Scientist: The target is DNA mimic protein DMP19 C-terminal domain-containing protein, from Propionibacteriaceae.

Target sequence: MSDIDKIWNRAASGDGGEQGDEALAALLLFHGTVMNGGLVNALEVLDEEQIASAVEGYRFFGFDDAAALIVETQVELEDDADPEELEESKDGEFFDLIDDDETVYEALERKLADDPAAFAPIG

Starting minibinder: RRYYEYGEELQQFLQYPPPGYGELPEEIKALKKEGYKLNRSGKYDEAEEVFREAIAEYYEWLEAQQ

The predicted pose of the binder on its target:
Amino acid sequence: MSDIDKIWNRAASGDGGEQGDEALAALLLFHGTVMNGGLVNALEVLDEEQIASAVEGYRFFGFDDAAALIVETQVELEDDADPEELEESKDGEFFDLIDDDETVYEALERKLADDPAAFAPIG
Amino acid sequence: RRYYEYGEELQQFLQYPPPGYGELPEEIKALKKEGYKLNRSGKYDEAEEVFREAIAEYYEWLEAQQ
Repeated sequence: MSDIDKIWNRAASGDGGEQGDEALAALLLFHGTVMNGGLVNALEVLDEEQIASAVEGYRFFGFDDAAALIVETQVELEDDADPEELEESKDGEFFDLIDDDETVYEALERKLADDPAAFAPIG
Repeated sequence: RRYYEYGEELQQFLQYPPPGYGELPEEIKALKKEGYKLNRSGKYDEAEEVFREAIAEYYEWLEAQQ
């Protein structure tokens, strides 16, 4: 099992303790929720701390456009925008940016190569 | 707008990346991606069928690694 897979797997269990491990864990929770039910659904079912941590996680891995879209959509929902209308537009915009697991896996691979100290040692 | 609830095993597979993601055969990755696309289109029964196929293929792959 590669170092990338070990980091990926331990983030799903909430293990690791460095900034990159925390960012990955937060991102993967949000990612699975979005892939299952869409962006608007994720903003409805996750709590404020989970969403904020996910936004920082997306930024950490270089997904600035995805992070911005999450914040923008959150503000629109707080301003009483119709969730069904937002789902038709915002979910599609998000899926144009990230529509599978591979996109996230490749970002982890790149970040680990660029900043291995951001992740706890692999034992 | 909607969080589709599956059984525990399927939910785990969908919400968390499977162990060994980078070593998975491309066919299994493609099945999970197809399930996501069906789910986005509101085709939940078809998505569930594809996800269950992906899980079955995943466990067969795991057994082959032992």

All structures and binding outcomes here are computed predictions, not measurements.

What do K33D and Y36K do to the binder?

Colleague: They greatly reduce predicted binding. Binder K33 originally forms salt bridges with target D99 and D100, while binder Y36 rests against target M35. The mutant has no reliable pose, but an acid facing two aspartates and a lost aromatic ring are both plausible costs. The starting design remains our baseline, the design to beat.

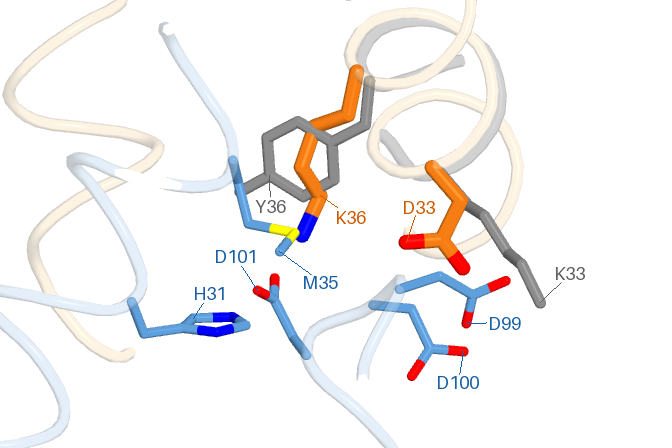
K33D and Y36K overlaid on the earlier pose near target M35, D99 and D100, with old side chains gray, new ones orange and target residues blue. Dashes in these pictures mark polar contacts in a single prediction; a bond that most other predictions lack is treated as absent in the text.

Scientist: What about K32A with R40K?

Colleague: That mutant is much less likely to bind, by the model. In the baseline, binder K32 pairs with target D101 and binder R40 lies against target F95. Alanine cannot form that salt bridge, and lysine lacks arginine's flat end for covering a ring. Either could matter, though the new placement is uncertain.

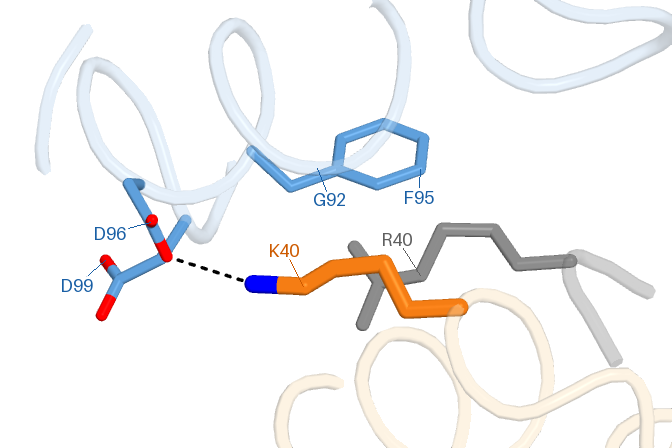
R40K beside target F95, D96 and D99.

Scientist: And Y3H with P17Q?

Colleague: Predicted affinity decreases. Binder position 3 trades packing on target T33 and N36 for G37. Binder P17 sits against target W8, whereas glutamine only grazes that area, and binder K29 loses its salt bridge to target E102. Proline's nonpolar ring may suit tryptophan better, but the two effects aren't separated.

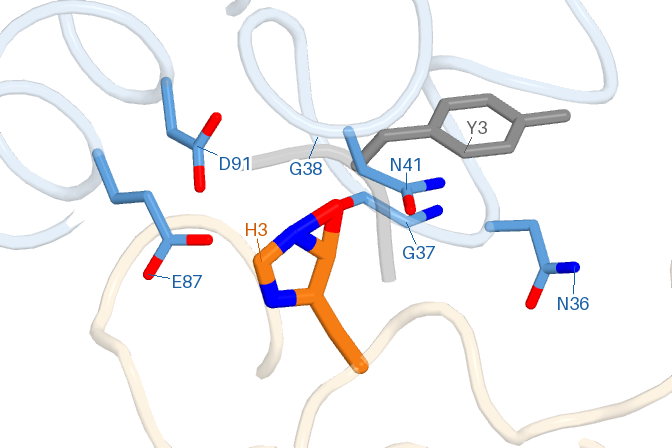
Y3H near target N36 and G37, with the old binder overlaid on the new pose.

Scientist: How does R2A plus Y6F fare?

Colleague: It is a poorer predicted binder. Neither original loop residue touches the target consistently, and the mutant cannot be placed with confidence, so the contacts don't explain the decline.

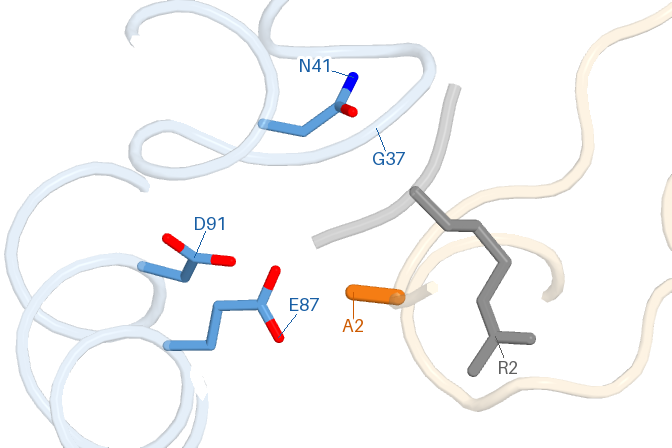
R2A overlaid on the earlier pose near target G37, N41 and E87.

Scientist: Suppose we combine R2L and G22A.

Colleague: Predicted binding is reduced. The backbone of binder G22 normally hydrogen bonds to target D5. Glycine may permit a loop shape that alanine resists, but the mutant's pose is unreliable and R2L could contribute.

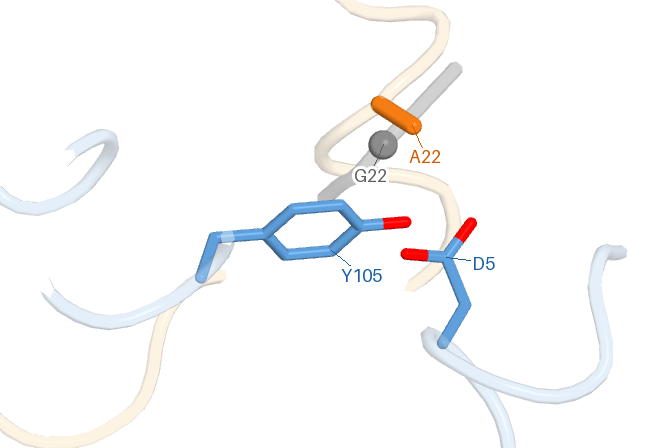
G22A beside target D5 and Y105.

Scientist: What happens with Q15E and P18L?

Colleague: Predicted affinity increases greatly. In the binder's first helix, Q15 only skims the target, while E15 packs against target N36 and hydrogen bonds to it. In the following loop, L18 replaces proline's glancing contact with target N9 by a backbone hydrogen bond to target W8. Binder G20 and Y21 add backbone bonds to target N9 and D5, respectively, although binder Y16 leaves target A12 and binder K33 loses its bridge to target D99.

A carboxylate is a good acceptor for asparagine's amide, and replacing proline frees a backbone NH, so either substitution could help. Both enter the baseline.

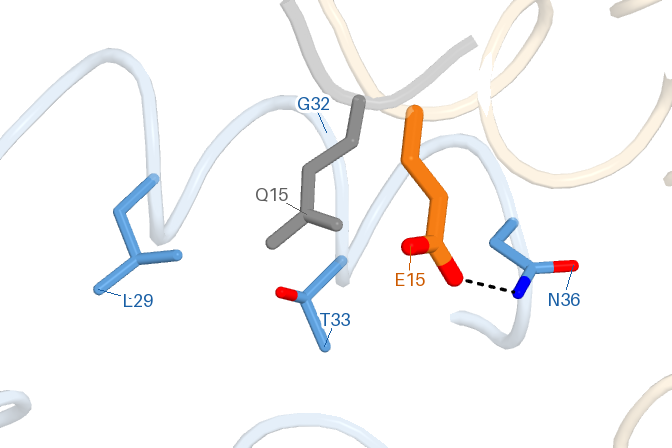
Q15E near target G32, T33 and N36.

Scientist: From there, what do P19L and V50A do?

Colleague: Predicted binding is essentially unchanged. Binder L19 packs against target N9, which proline hardly reaches, and binder P17 gains contact with target A12. Position 50, in the binder's third helix, stays outside the interface. The added packing brings no net benefit, so neither is kept.

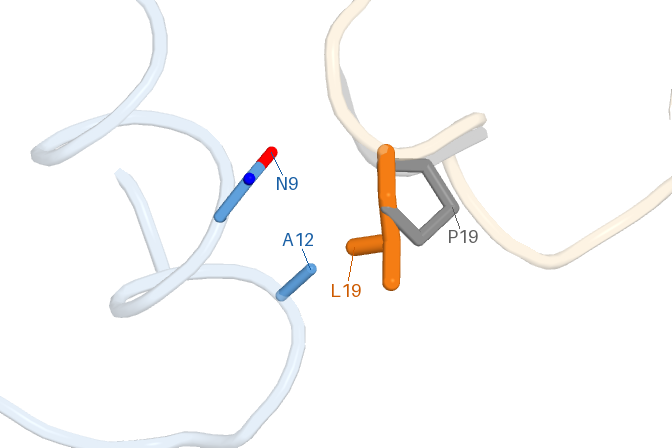
P19L beside target N9 and A12.

Scientist: And E15F with L18P?

Colleague: They are predicted to destabilize the complex severely. Binder F15 covers target G32, M35 and N36 but lacks glutamate's hydrogen bond. With proline back at 18, the binder's backbone bond to target W8 disappears, as does that from binder Y21 to target D5. Broader packing apparently cannot replace these bonds.

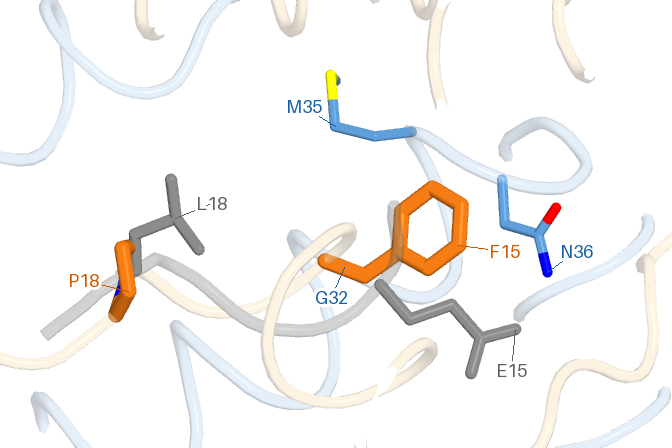
E15F and L18P, with target G32, M35 and N36.

Scientist: What comes of R2N and P19I?

Colleague: Predicted affinity stays about level. Both positions go from marginal to closer contact: binder N2 hydrogen bonds to target N36, and binder I19 rests on target N9. Binder R1 meanwhile loses its salt bridge to target E87, perhaps offsetting those gains. The baseline stands.

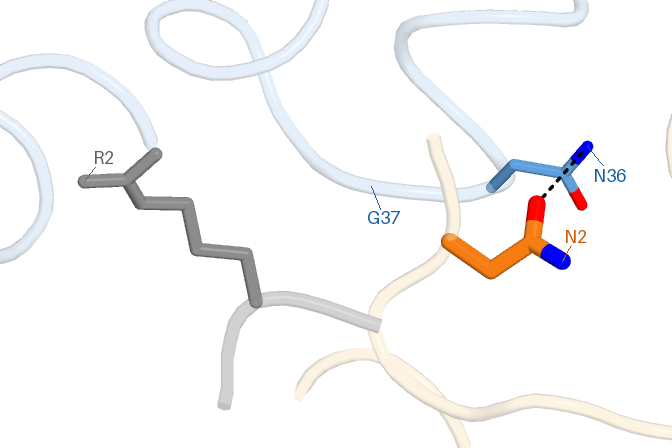
R2N near target N36 and G37, with the old binder overlaid on the new pose.

Scientist: How about Y3R and E15D?

Colleague: The mutant is less likely to bind, by the model. Binder R3 retains tyrosine's contacts with target N36 and G37. Binder D15 still hydrogen bonds to target N36 but no longer packs there, and neither does binder L14. Aspartate has glutamate's charge but one less methylene, so reach may matter, though Y3R could share the blame.

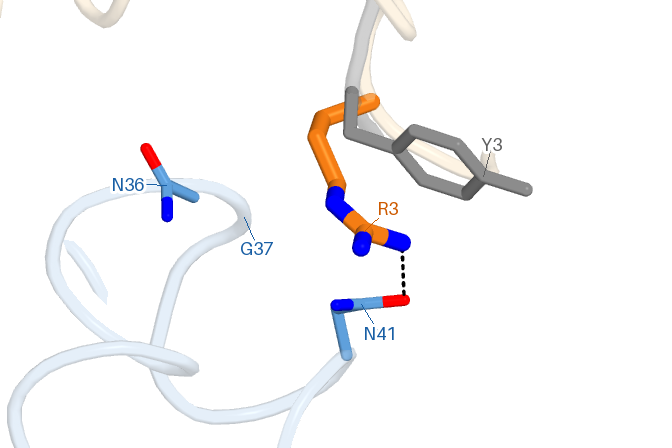
Y3R beside target N36, G37 and N41.

Scientist: What is the effect of Q11H with N39D?

Colleague: Predicted binding is sharply reduced. Binder Q11 hydrogen bonds to target N36, which histidine merely brushes. Binder N39, in the second helix, bonds to the backbone of target M35 and N36, while aspartate makes no lasting contact. Asparagine can donate hydrogen bonds to backbone carbonyls and charged aspartate cannot, which may explain part of the loss.

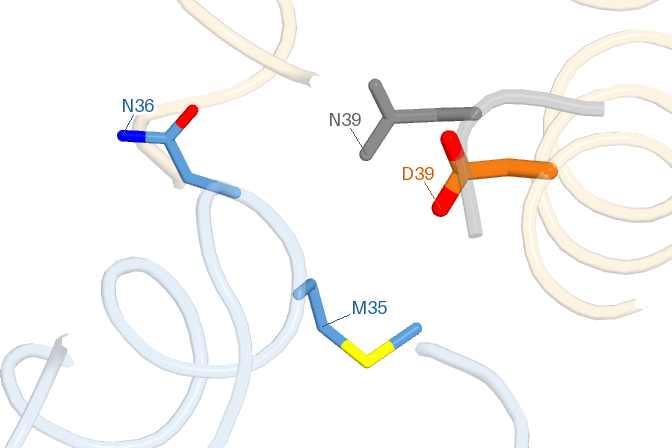
N39D near target M35 and N36.

Scientist: And L14M together with P19L?

Colleague: This is a better predicted binder. Binder M14 lies against target N36, as leucine does before the change. Binder L19 settles on target N9 and binder P17 reaches target A12, while the links from binder R1 to target E87 and binder N39 to target M35 drop out. Since P19L is neutral alongside V50A, flexible methionine may supply a better fit, but no mutant isolates it. Both substitutions join E15 and L18 in the baseline.

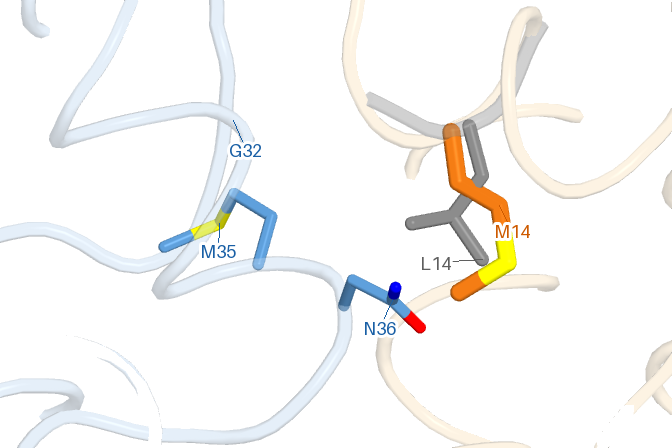
L14M beside target G32, M35 and N36.

Scientist: What do E5N and K32R do?

Colleague: They are predicted to destabilize the complex. Binder position 5 has no steady contact either way, and R32 preserves the salt bridge to target D101. Binder Y21 and K29 gain bonds to target E102, but binder Y36 loses its packing on target D100 and its hydrogen bond to D101. The bulkier arginine may disturb that neighbor, though the cause is unresolved.

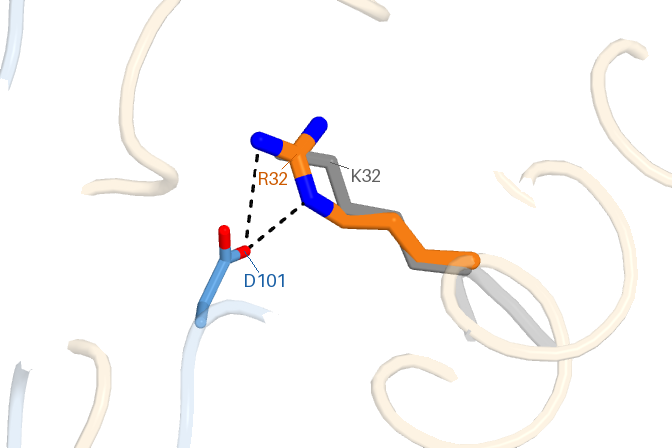
K32R beside target D101.

Scientist: What if K32R comes with F51L instead?

Colleague: Predicted binding is about the same as the baseline's, so neither is adopted. Binder position 51 lies off the interface, and R32 again pairs with target D101. Binder Y36 loses its hydrogen bond here too but keeps its packing on target D100. Arginine therefore seems tolerable in some settings.

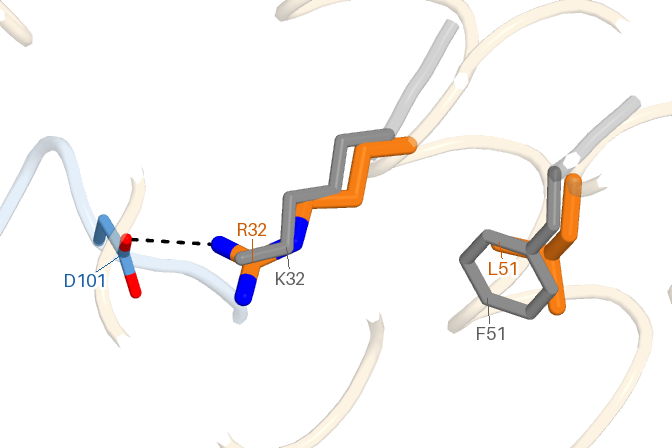
K32R and F51L, with target D101.

Scientist: How do Q11E and L18K turn out?

Colleague: Predicted affinity decreases steeply. Binder position 11 loses an already faint contact with target N36, and K18 lacks leucine's backbone bond to target W8. Binder E15 also lets go of target N36, and binder P17 of target A12. Lysine has a backbone NH too, so simply avoiding proline may not suffice at 18. Alternatively, binder E11 may repel E15, one helical turn away.

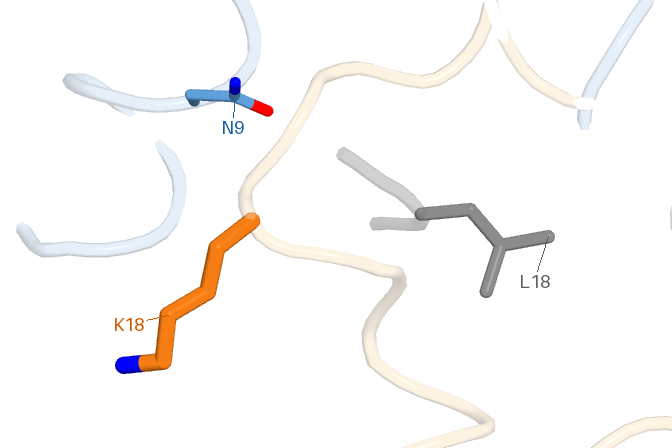
L18K near target N9, with the old binder overlaid on the new pose.

Scientist: And R1L with E15L?

Colleague: That makes a poorer predicted binder. Binder position 1 gives up only a light touch on target N41. Binder L15 packs against target G32 and T33 but loses glutamate's hold on N36, and binder Y36 loses contacts with target D100 and D101. As with phenylalanine, a nonpolar side chain at 15 seems a poor trade for a hydrogen bond.

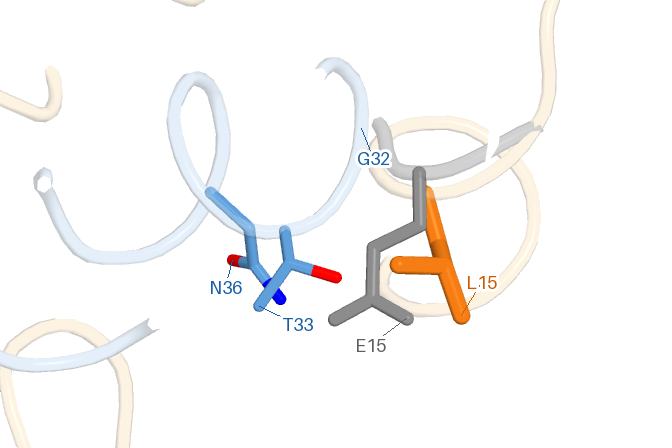
E15L beside target G32, T33 and N36.

Scientist: What about pairing I28V with K32R?

Colleague: Predicted binding is reduced. Binder R32 keeps the bridge to target D101, and position 28 has no consistent target contact before or after. The other shifts resemble those in the neutral F51L pairing, including the lost bond from binder Y36 to target D101, so they don't readily explain this result.

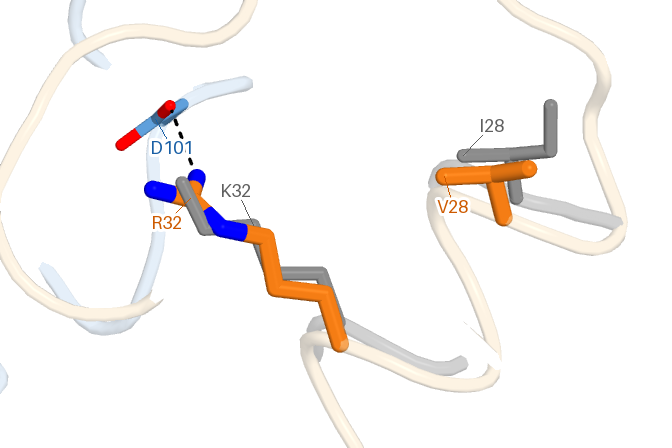
K32R and I28V, with target D101.

Scientist: What follows from P17V and G20I?

Colleague: The mutant is far less likely to bind, by the model. In the baseline, binder P17 nestles among target W8, A12 and L28, and the backbone of binder G20 bonds to target N9. No dependable pose emerges afterward. Replacing rigid proline and flexible glycine with branched side chains plausibly reshapes the loop.

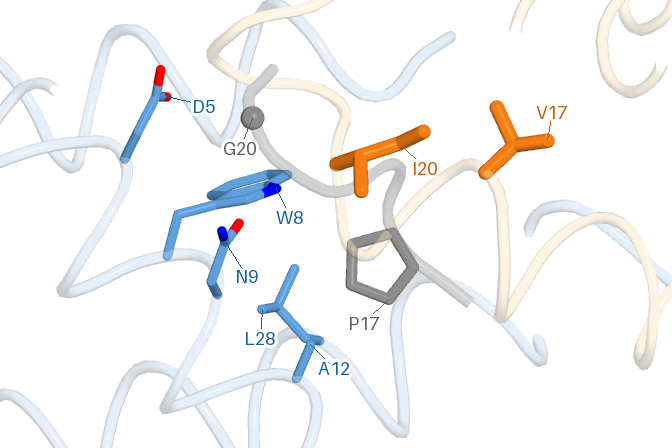
P17V and G20I overlaid on the earlier pose near target W8, N9, A12 and L28.

Scientist: And L10V with E60A?

Colleague: Predicted affinity is effectively unchanged. These positions, in the binder's first and third helices, don't engage the target in either form, which fits the neutral result. Neither is kept.

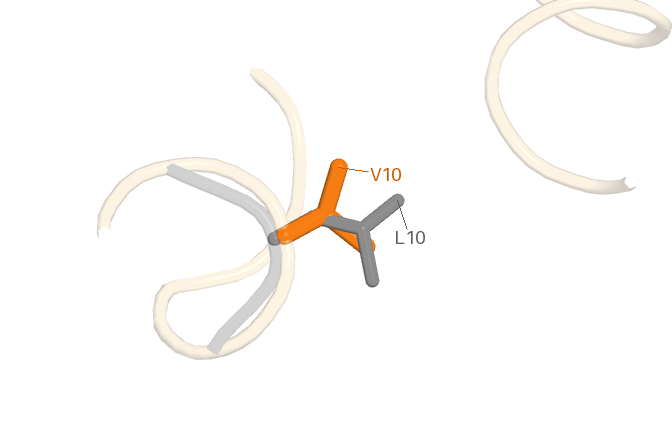
L10V, with no target residue close enough to draw.

Scientist: Which design is best overall?

Colleague: The one carrying L14M, Q15E, P18L and P19L. It is a far better predicted binder than the start, with a confidently modelled interface.

Final sequence: RRYYEYGEELQQFMEYPLLGYGELPEEIKALKKEGYKLNRSGKYDEAEEVFREAIAEYYEWLEAQQ

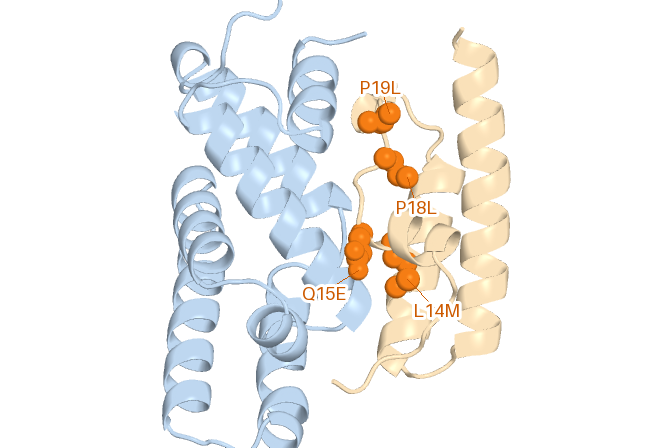
The final complex, with the target pale blue, the binder pale orange and side chains that differ from the start as orange spheres.

Scientist: So what does this target want from a binder?

Colleague: The predictions favor three features, though paired substitutions leave individual roles uncertain. The first is a close fit around target N36, with methionine packing at binder position 14, glutamate accepting a hydrogen bond at 15, and asparagine at 39 bonding to the target backbone.

The second is a binder loop, positions 17 to 22, whose backbone bonds to target D5, W8 and N9. The favored loop has proline at 17, leucine at 18 and glycines at 20 and 22, with Y21 lying against target W8, D101, E102 and Y105. Binder position 19 tolerates proline, leucine or isoleucine.

The third is a helix that complements the target's acidic patch of D99, D100 and D101. Binder K32 and K33 supply positive charge, while binder Y36 and R40 cover target M35 and F95, respectively.

The predictions disfavor mutants that shorten binder E15 or make it nonpolar, put proline or lysine at 18, replace P17 or the loop glycines, place acids at 11, 33 or 39, or strip the charge from 32 or the ring from 36.